# Side-chain replacements in a minibinder against a fungal stress-response A/B barrel protein

The target was a stress-response A/B barrel domain-containing protein from Dikarya, possibly a single domain of the full protein.

Target sequence: MTVVHTVLLRFKEDAGADQVKMAIADLLDLKVKCVRADTKQPYMQVTSGGKDNSVEGLRVQQGFQYAFVMEFESTADRDYYAKSDPAHQAYVKTYMPIFEKVIVFDYSKMEF

The starting design was a 78-residue minibinder: GPPPVPVTKAVMEELLENAKKGNLPVSFERRDGKAYLTDASGREYYTDEKNEDYVDFFLMLLFTLKAAEELLKKLKAQ

This is the structural model for those sequences.
Amino acid sequence: MTVVHTVLLRFKEDAGADQVKMAIADLLDLKVKCVRADTKQPYMQVTSGGKDNSVEGLRVQQGFQYAFVMEFESTADRDYYAKSDPAHQAYVKTYMPIFEKVIVFDYSKMEF
Amino acid sequence: GPPPVPVTKAVMEELLENAKKGNLPVSFERRDGKAYLTDASGREYYTDEKNEDYVDFFLMLLFTLKAAEELLKKLKAQ
Repeated sequence: MTVVHTVLLRFKEDAGADQVKMAIADLLDLKVKCVRADTKQPYMQVTSGGKDNSVEGLRVQQGFQYAFVMEFESTADRDYYAKSDPAHQAYVKTYMPIFEKVIVFDYSKMEF
Repeated sequence: GPPPVPVTKAVMEELLENAKKGNLPVSFERRDGKAYLTDASGREYYTDEKNEDYVDFFLMLLFTLKAAEELLKKLKAQ
């Protein structure tokens, strides 16, 4: 069952432009760095993302600047990413000082 | 809605136990000199933004549960 993991993110106003650029690039690179512990094979895809360019400016935006959409083949893979993956852990520790606002929304594709 | 809960080490333990049971937090925000974490039920928890280890715990709990657990163990040993 494919799990879609969506992250909306705003960086702090005083974060340097180069630091933000690196944070985005390193997040996208997790698709090659995040591997299953037993097989050492990648298990996560970054299937979409980008900078907000909405025109409505309603509550849905709420100050977020970027969206990142990741897909996992299973809930077990998503759980490993969110709980234990050392590459994801290293990413978070490096860049969490510049996160201003974050929201996470996960769903199984086409399950309503 | 209920007022935001000031975070203590005991509250951190509760949040960690809930996350281990699959009730992970859903959002994080810095505003007005504080950091806020929102759990799956919509309850907000807060700490002064200057409490860097507590802010780090919020972000680790949201993204990397194992790191949050390790940090809490370190904080309790102090």

The site comprised a helical stretch of the target from Tyr81 to Pro97, a strand from Glu100 to Val104, and the loop residues Lys12 and Phe99. The binder's first strand paired with the target strand, while its second helix and the start of its third lay against the helical stretch.

All structures and outcomes were computed by a predictive model, not measured in an assay. Each step was made on the current lead, initially the starting design, and compared with it.

## Step 1: L62V

L62V decreased predicted affinity. Leu62, in the binder's second helix, had packed against target Val102 and Val104, whereas valine only grazed Val104. The shorter side chain probably could not reach this hydrophobic patch, and leucine was retained.

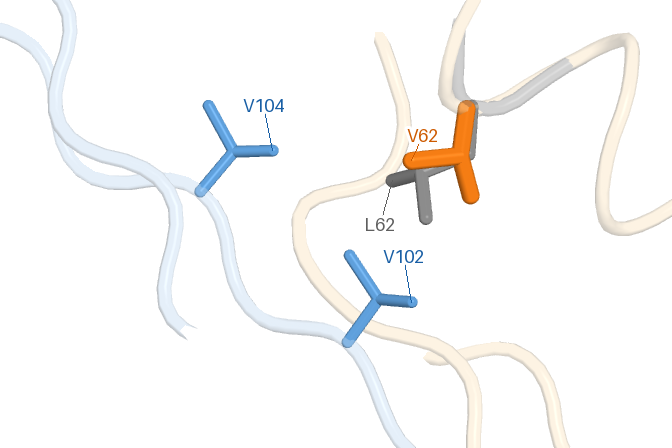
L62V beside target Val102 and Val104, with the old side chain gray, the new one orange and target residues blue. Only one of the repeated predictions is pictured each time, with dashes for its possible hydrogen bonds; only those that persist from model to model count as bonds in the text.

## Step 2: L59Y

L59Y was predicted to be highly damaging and was dropped. Leu59, in the binder's second helix, had rested on target Met96 and Phe99. The variant could not be placed reliably on the target, so its contacts were unknown, but a large ring with a polar hydroxyl may have fitted this nonpolar spot poorly.

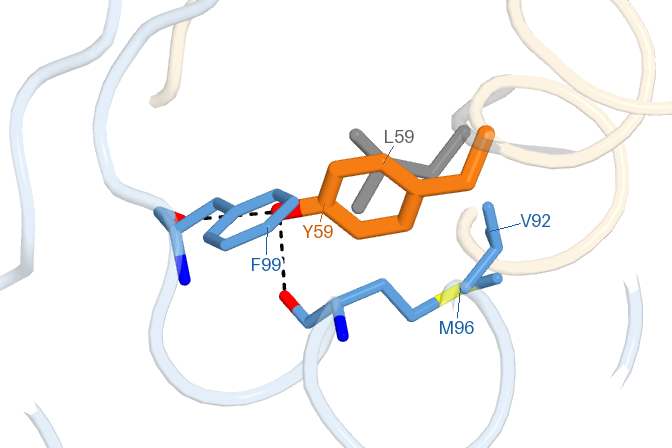
L59Y with target Val92, Met96 and Phe99.

## Step 3: R30H, L62P and K66Q

Together, R30H, L62P and K66Q sharply lowered predicted affinity, and none was kept. In the current lead, binder Arg30 hydrogen-bonded to the backbone of target Met96, Phe99 and Glu100, Leu62 covered target Val102 and Val104, and Lys66 made a backbone hydrogen bond with target Lys83. No dependable complex emerged. Proline could have disrupted the second helix, although its effect was not isolated.

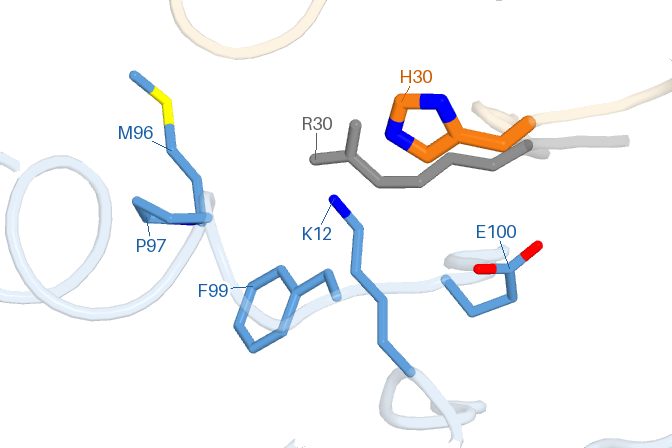
R30H with target Lys12, Met96, Pro97, Phe99 and Glu100.

## Step 4: S27I

S27I was expected to hurt binding, so serine stayed. Both residues, in the binder's first strand, lay against target Ile103. Isoleucine might seem the natural partner for that hydrophobic side chain, and the contacts did not explain the decline.

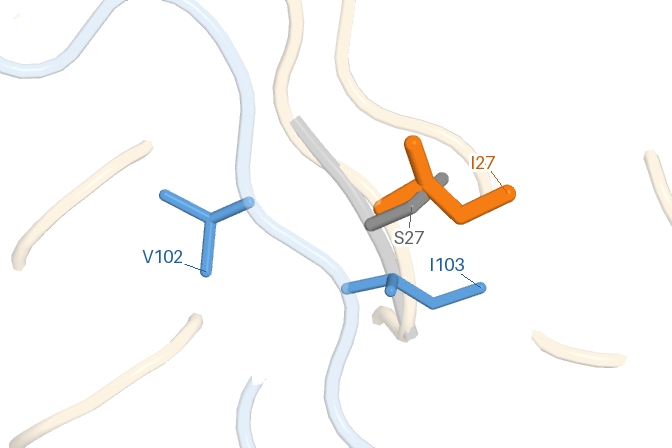
S27I with target Val102 and Ile103.

## Step 5: K66E

Predicted affinity increased with K66E, which became the current lead. Lys66, near the start of the binder's third helix, had offered only a backbone hydrogen bond to target Lys83. Glutamate kept that bond, packed against target Lys83 and Ser84, and hydrogen-bonded to Ser84. These additions probably accounted for the gain. A negative charge may also have suited the neighborhood of Lys83, though no salt bridge was seen.

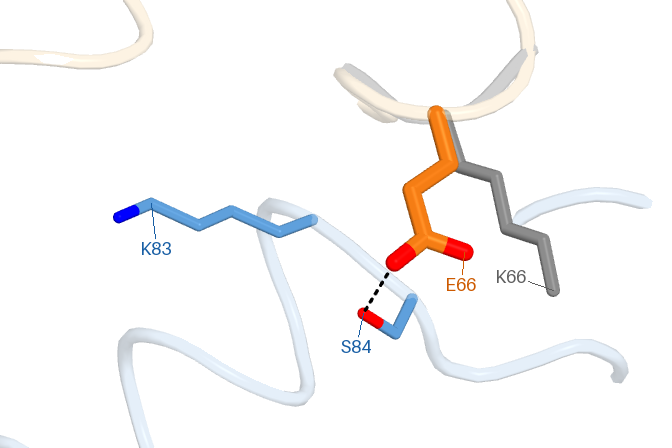
K66E with target Lys83 and Ser84.

## Step 6: F28Y, E29R and E66T

The combination of F28Y, E29R and E66T was predicted to be severely damaging and was discarded. In the binder's first strand, Phe28 had touched target Glu100 and paired with the backbone of Val102, while Glu29 formed a salt bridge with target Lys101. The variant's position was too uncertain to interpret. Placing arginine near Lys101 and giving up the binder's Glu66 side chain were both plausible costs, but the replacements could not be separated.

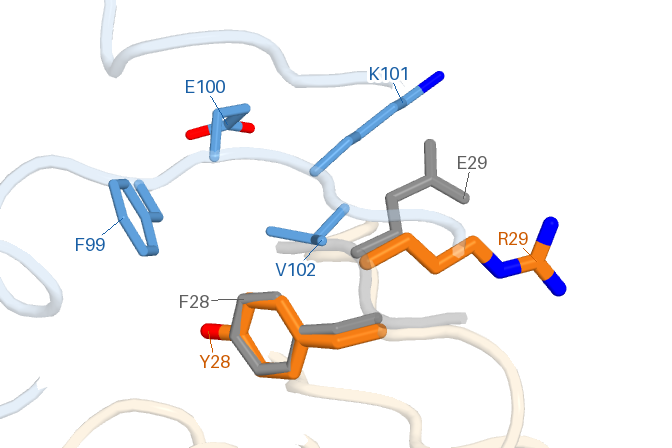
F28Y and E29R with target Phe99, Glu100, Lys101 and Val102.

## Step 7: V26W, E49Q and M60V

V26W, E49Q and M60V jointly caused a large drop in predicted affinity and were not carried forward. In the binder's first strand, Trp26 preserved the backbone bond to target Val104 and added packing on Ile103. The loop residue Gln49 lost glutamate's marginal contact with target Lys12. In the second helix, Val60 still met target Met96 but, unlike methionine, missed Lys93.

Elsewhere, binder Ser27 exchanged its packing on target Ile103 for a hydrogen bond to the Val102 backbone, and binder Arg30 lost its bond to the Met96 backbone. The paired strand may have shifted, but no single replacement could be blamed.

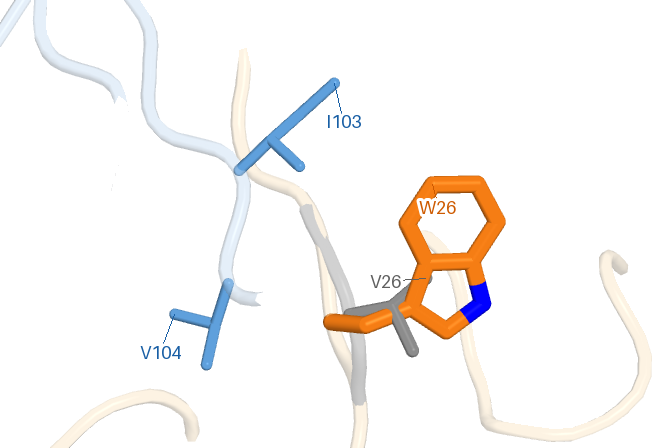
V26W with target Ile103 and Val104.

## Step 8: R30W

R30W was expected to hurt binding and was rejected. Tryptophan, in the binder's first strand, retained packing on target Lys12 and Glu100 and the backbone pairing with Glu100. It removed a positive charge near Lys12, but also arginine's hydrogen bonds to the backbone of target Met96 and Phe99. Binder Phe28 lost contact with target Glu100, while binder Thr64 gained a backbone bond with target Ala82. Arginine's hydrogen bonds apparently outweighed any charge repulsion.

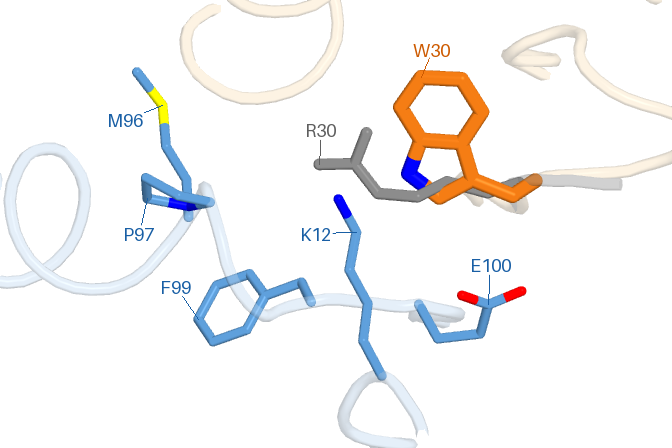
R30W with target Lys12, Met96, Pro97, Phe99 and Glu100.

## Step 9: F63M

F63M was predicted to be advantageous and was adopted into the current lead. Phe63, at the end of the binder's second helix, had packed against target His88, Val92, Phe99 and Val102. Methionine kept Val92, Phe99 and a backbone hydrogen bond to His88, but no longer packed on His88 or Val102. The contacts alone did not explain the gain; a flexible chain may have settled into this hydrophobic surface more easily than a rigid ring.

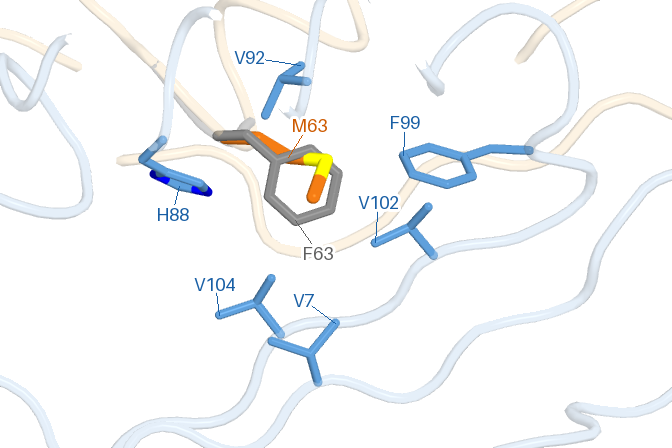
F63M with target Val7, His88, Val92, Phe99, Val102 and Val104.

## Step 10: V26M, M60V and M63V

With V26M, M60V and M63V, predicted affinity fell steeply, and the current lead stood. Binder Val26 had paired with the backbone of target Val104, Met60 had lain on target Lys93 and Met96, and Met63 on target Val92 and Phe99. No credible binding arrangement was found. Short, β-branched valines could have left gaps and weakened the second helix. M60V had also featured in step 7, but was never tested alone.

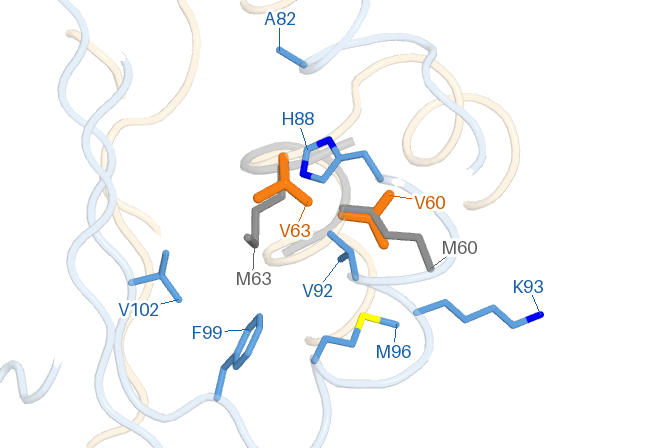
M63V and M60V with target Ala82, His88, Val92, Lys93, Met96, Phe99 and Val102.

## Step 11: L59I

L59I was predicted to be tolerated, with essentially no change, and leucine remained. In the current lead, binder Leu59 packed only on target Met96, whereas isoleucine also reached Phe99. The similar size and nonpolar character of the two side chains probably made them interchangeable.

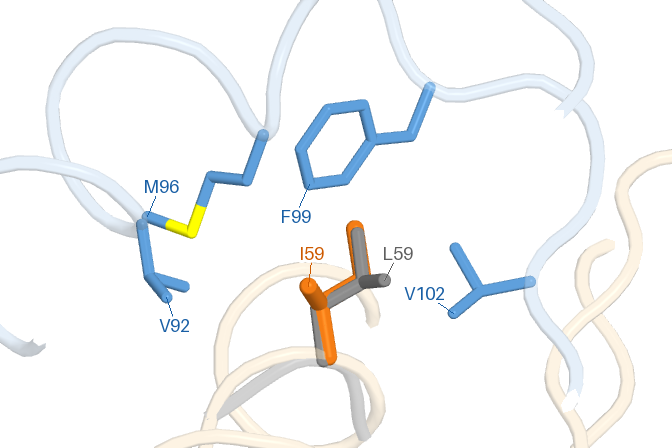
L59I with target Val92, Met96, Phe99 and Val102.

## Step 12: E29Q

Predicted affinity was about the same after E29Q, which was not adopted. Glutamine in the binder's first strand still lay against target Lys101 but could not form glutamate's salt bridge. That charge pair evidently contributed little, as often happens where water competes for both partners.

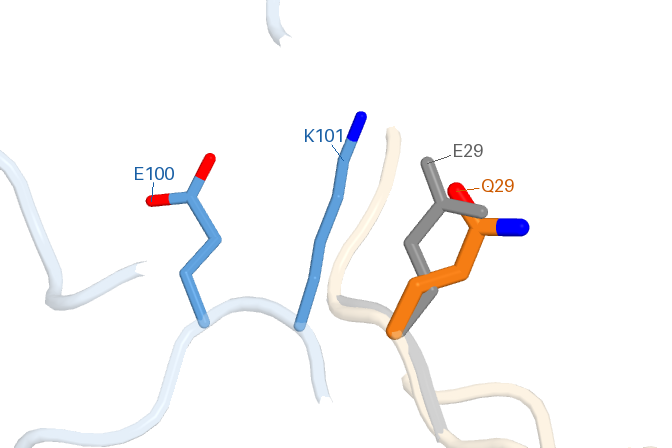
E29Q with target Glu100 and Lys101.

## Step 13: L59V

L59V was expected neither to help nor to hurt, and the current lead was unchanged. Valine touched target Phe99 as well as leucine's partner Met96, while binder Phe28 lost contact with target Glu100. Taken with the isoleucine and tyrosine variants, this suggested that binder position 59 accepted small or medium aliphatic side chains more readily than a bulky, polar ring.

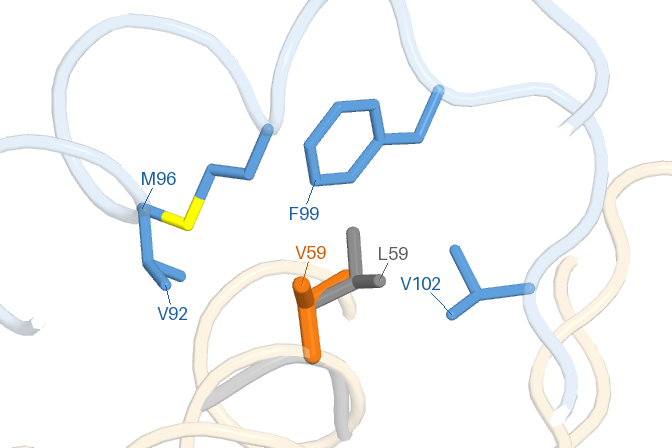
L59V with target Val92, Met96, Phe99 and Val102.

## Step 14: L24E, V26I and M60L

L24E, V26I and M60L together were expected to help, and all three entered the current lead. Binder position 24, in a loop, made no persistent target contact before or after. Ile26 kept the backbone bond to target Val104, and Leu60 kept methionine's packing on target Lys93 and Met96. The unchanged contacts did not explain the improvement, and no replacement could be credited individually.

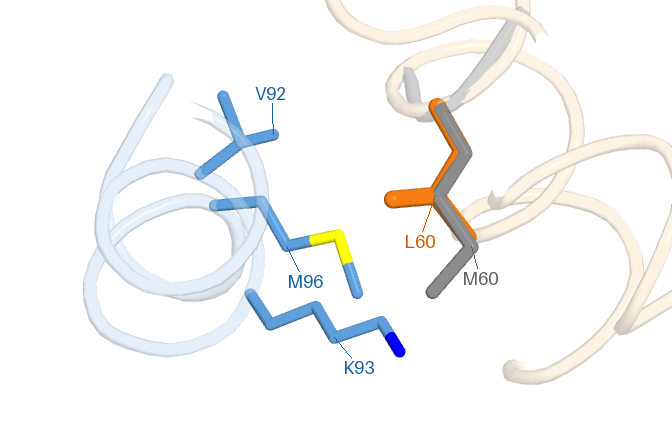
M60L with target Val92, Lys93 and Met96.

## Step 15: E29K, R30L and L65R

A large decrease in predicted affinity followed E29K, R30L and L65R, so the set was abandoned. Binder Glu29 had formed a salt bridge with target Lys101, Arg30 had bonded to the target backbone at Met96 and Phe99, and Leu65, in the third helix, had packed on target Lys83. The variant gave no trustworthy complex. New positive charges near the target's lysines and the loss of the Arg30 side chain may each have contributed.

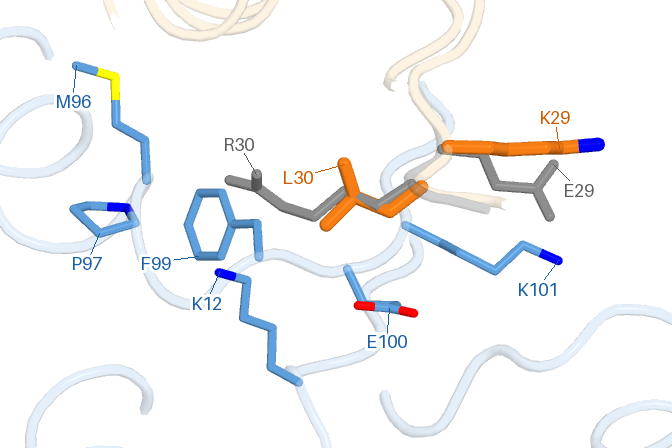
R30L and E29K with target Lys12, Met96, Pro97, Phe99, Glu100 and Lys101, the variant being laid onto the earlier design's pose.

## Step 16: I26F

I26F was predicted to be tolerated without benefit, and isoleucine was kept. Phenylalanine maintained the backbone bond to target Val104 and added packing on Ile103, while binder Phe28 gained contact with target Val102. This strand position therefore appeared to contribute mainly through its backbone.

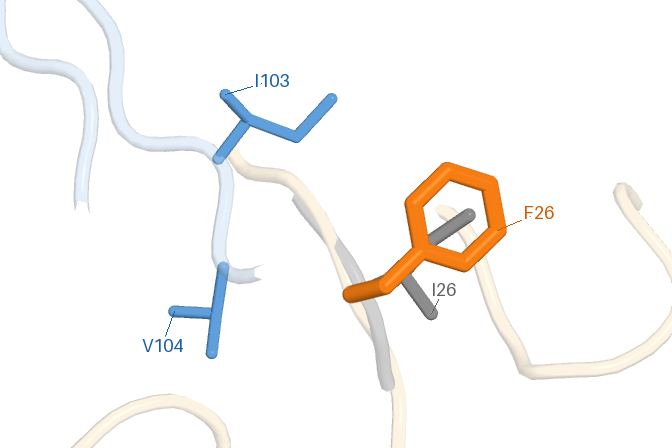
I26F with target Ile103 and Val104.

## Step 17: D56K, M63F and L72A

Combined, D56K, M63F and L72A lowered predicted affinity and were rejected. In the binder's second helix, Lys56 touched target Met96 as aspartate had. Phe63 met the same target residues that methionine did in the current lead, namely Val92, Phe99 and Val102. Position 72, in the third helix, had no lasting target contact in either form. The contacts did not account for the decline, which agreed with the preference for methionine in step 9 but could not be assigned to M63F alone.

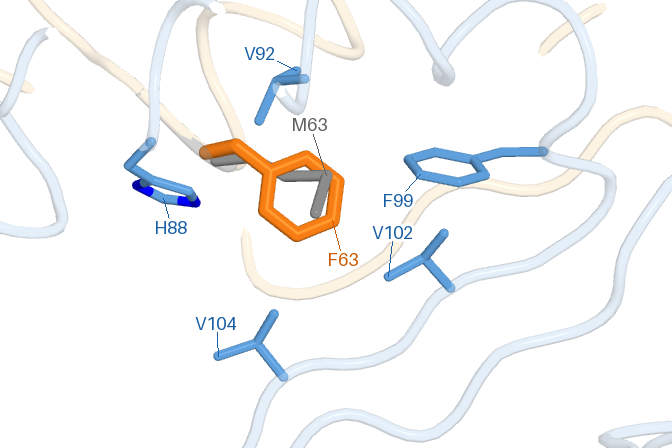
M63F with target His88, Val92, Phe99, Val102 and Val104.

## The final design

The best design overall came from step 14 and carried L24E, V26I, M60L, F63M and K66E. Its predicted affinity was far higher than that of the starting design, and its interface was modelled with confidence.

Final sequence: GPPPVPVTKAVMEELLENAKKGNEPISFERRDGKAYLTDASGREYYTDEKNEDYVDFFLLLLMTLEAAEELLKKLKAQ

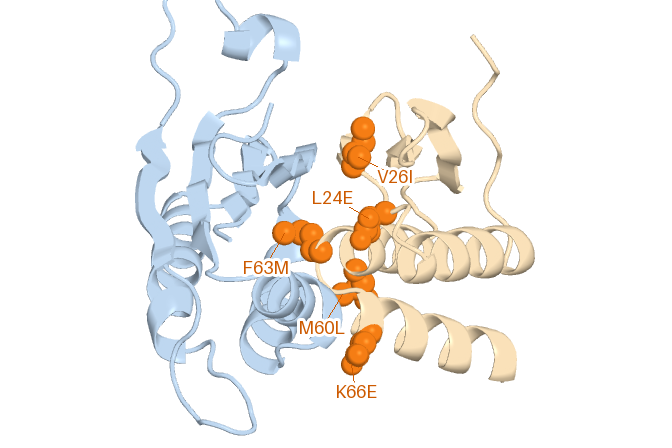
The whole final complex, with the target pale blue, the binder pale orange and side chains that differ from the start as orange spheres.

## What the target wants from a binder

The predictions favored a binder strand whose positions 26, 28 and 30 paired with the backbone of target Val104, Val102 and Glu100. Arginine was preferred to tryptophan at 30, probably for its hydrogen bonds to the target backbone at Met96 and Phe99, and serine was preferred to isoleucine at 27. Position 26 accepted isoleucine or phenylalanine, and position 29 glutamate or glutamine.

Against the target's hydrophobic surface, the predictions favored nonaromatic, nonpolar side chains on the binder's second helix. Leucine, isoleucine or valine served at 59, leucine at 62 reached target Val102 and Val104, and methionine at 63 covered target Val92, Phe99 and Val102. Leucine or methionine at 60 spanned target Lys93 and Met96. In the third helix, glutamate was favored at 66, beside target Lys83 and Ser84.

Single replacements also argued against tyrosine at binder position 59, valine at 62, phenylalanine at 63 and lysine at 66. Positive charges at 29 or 65, valine at 60 or 63, and proline at 62 appeared only in combinations with much lower predicted affinity, so the case for avoiding them was less certain.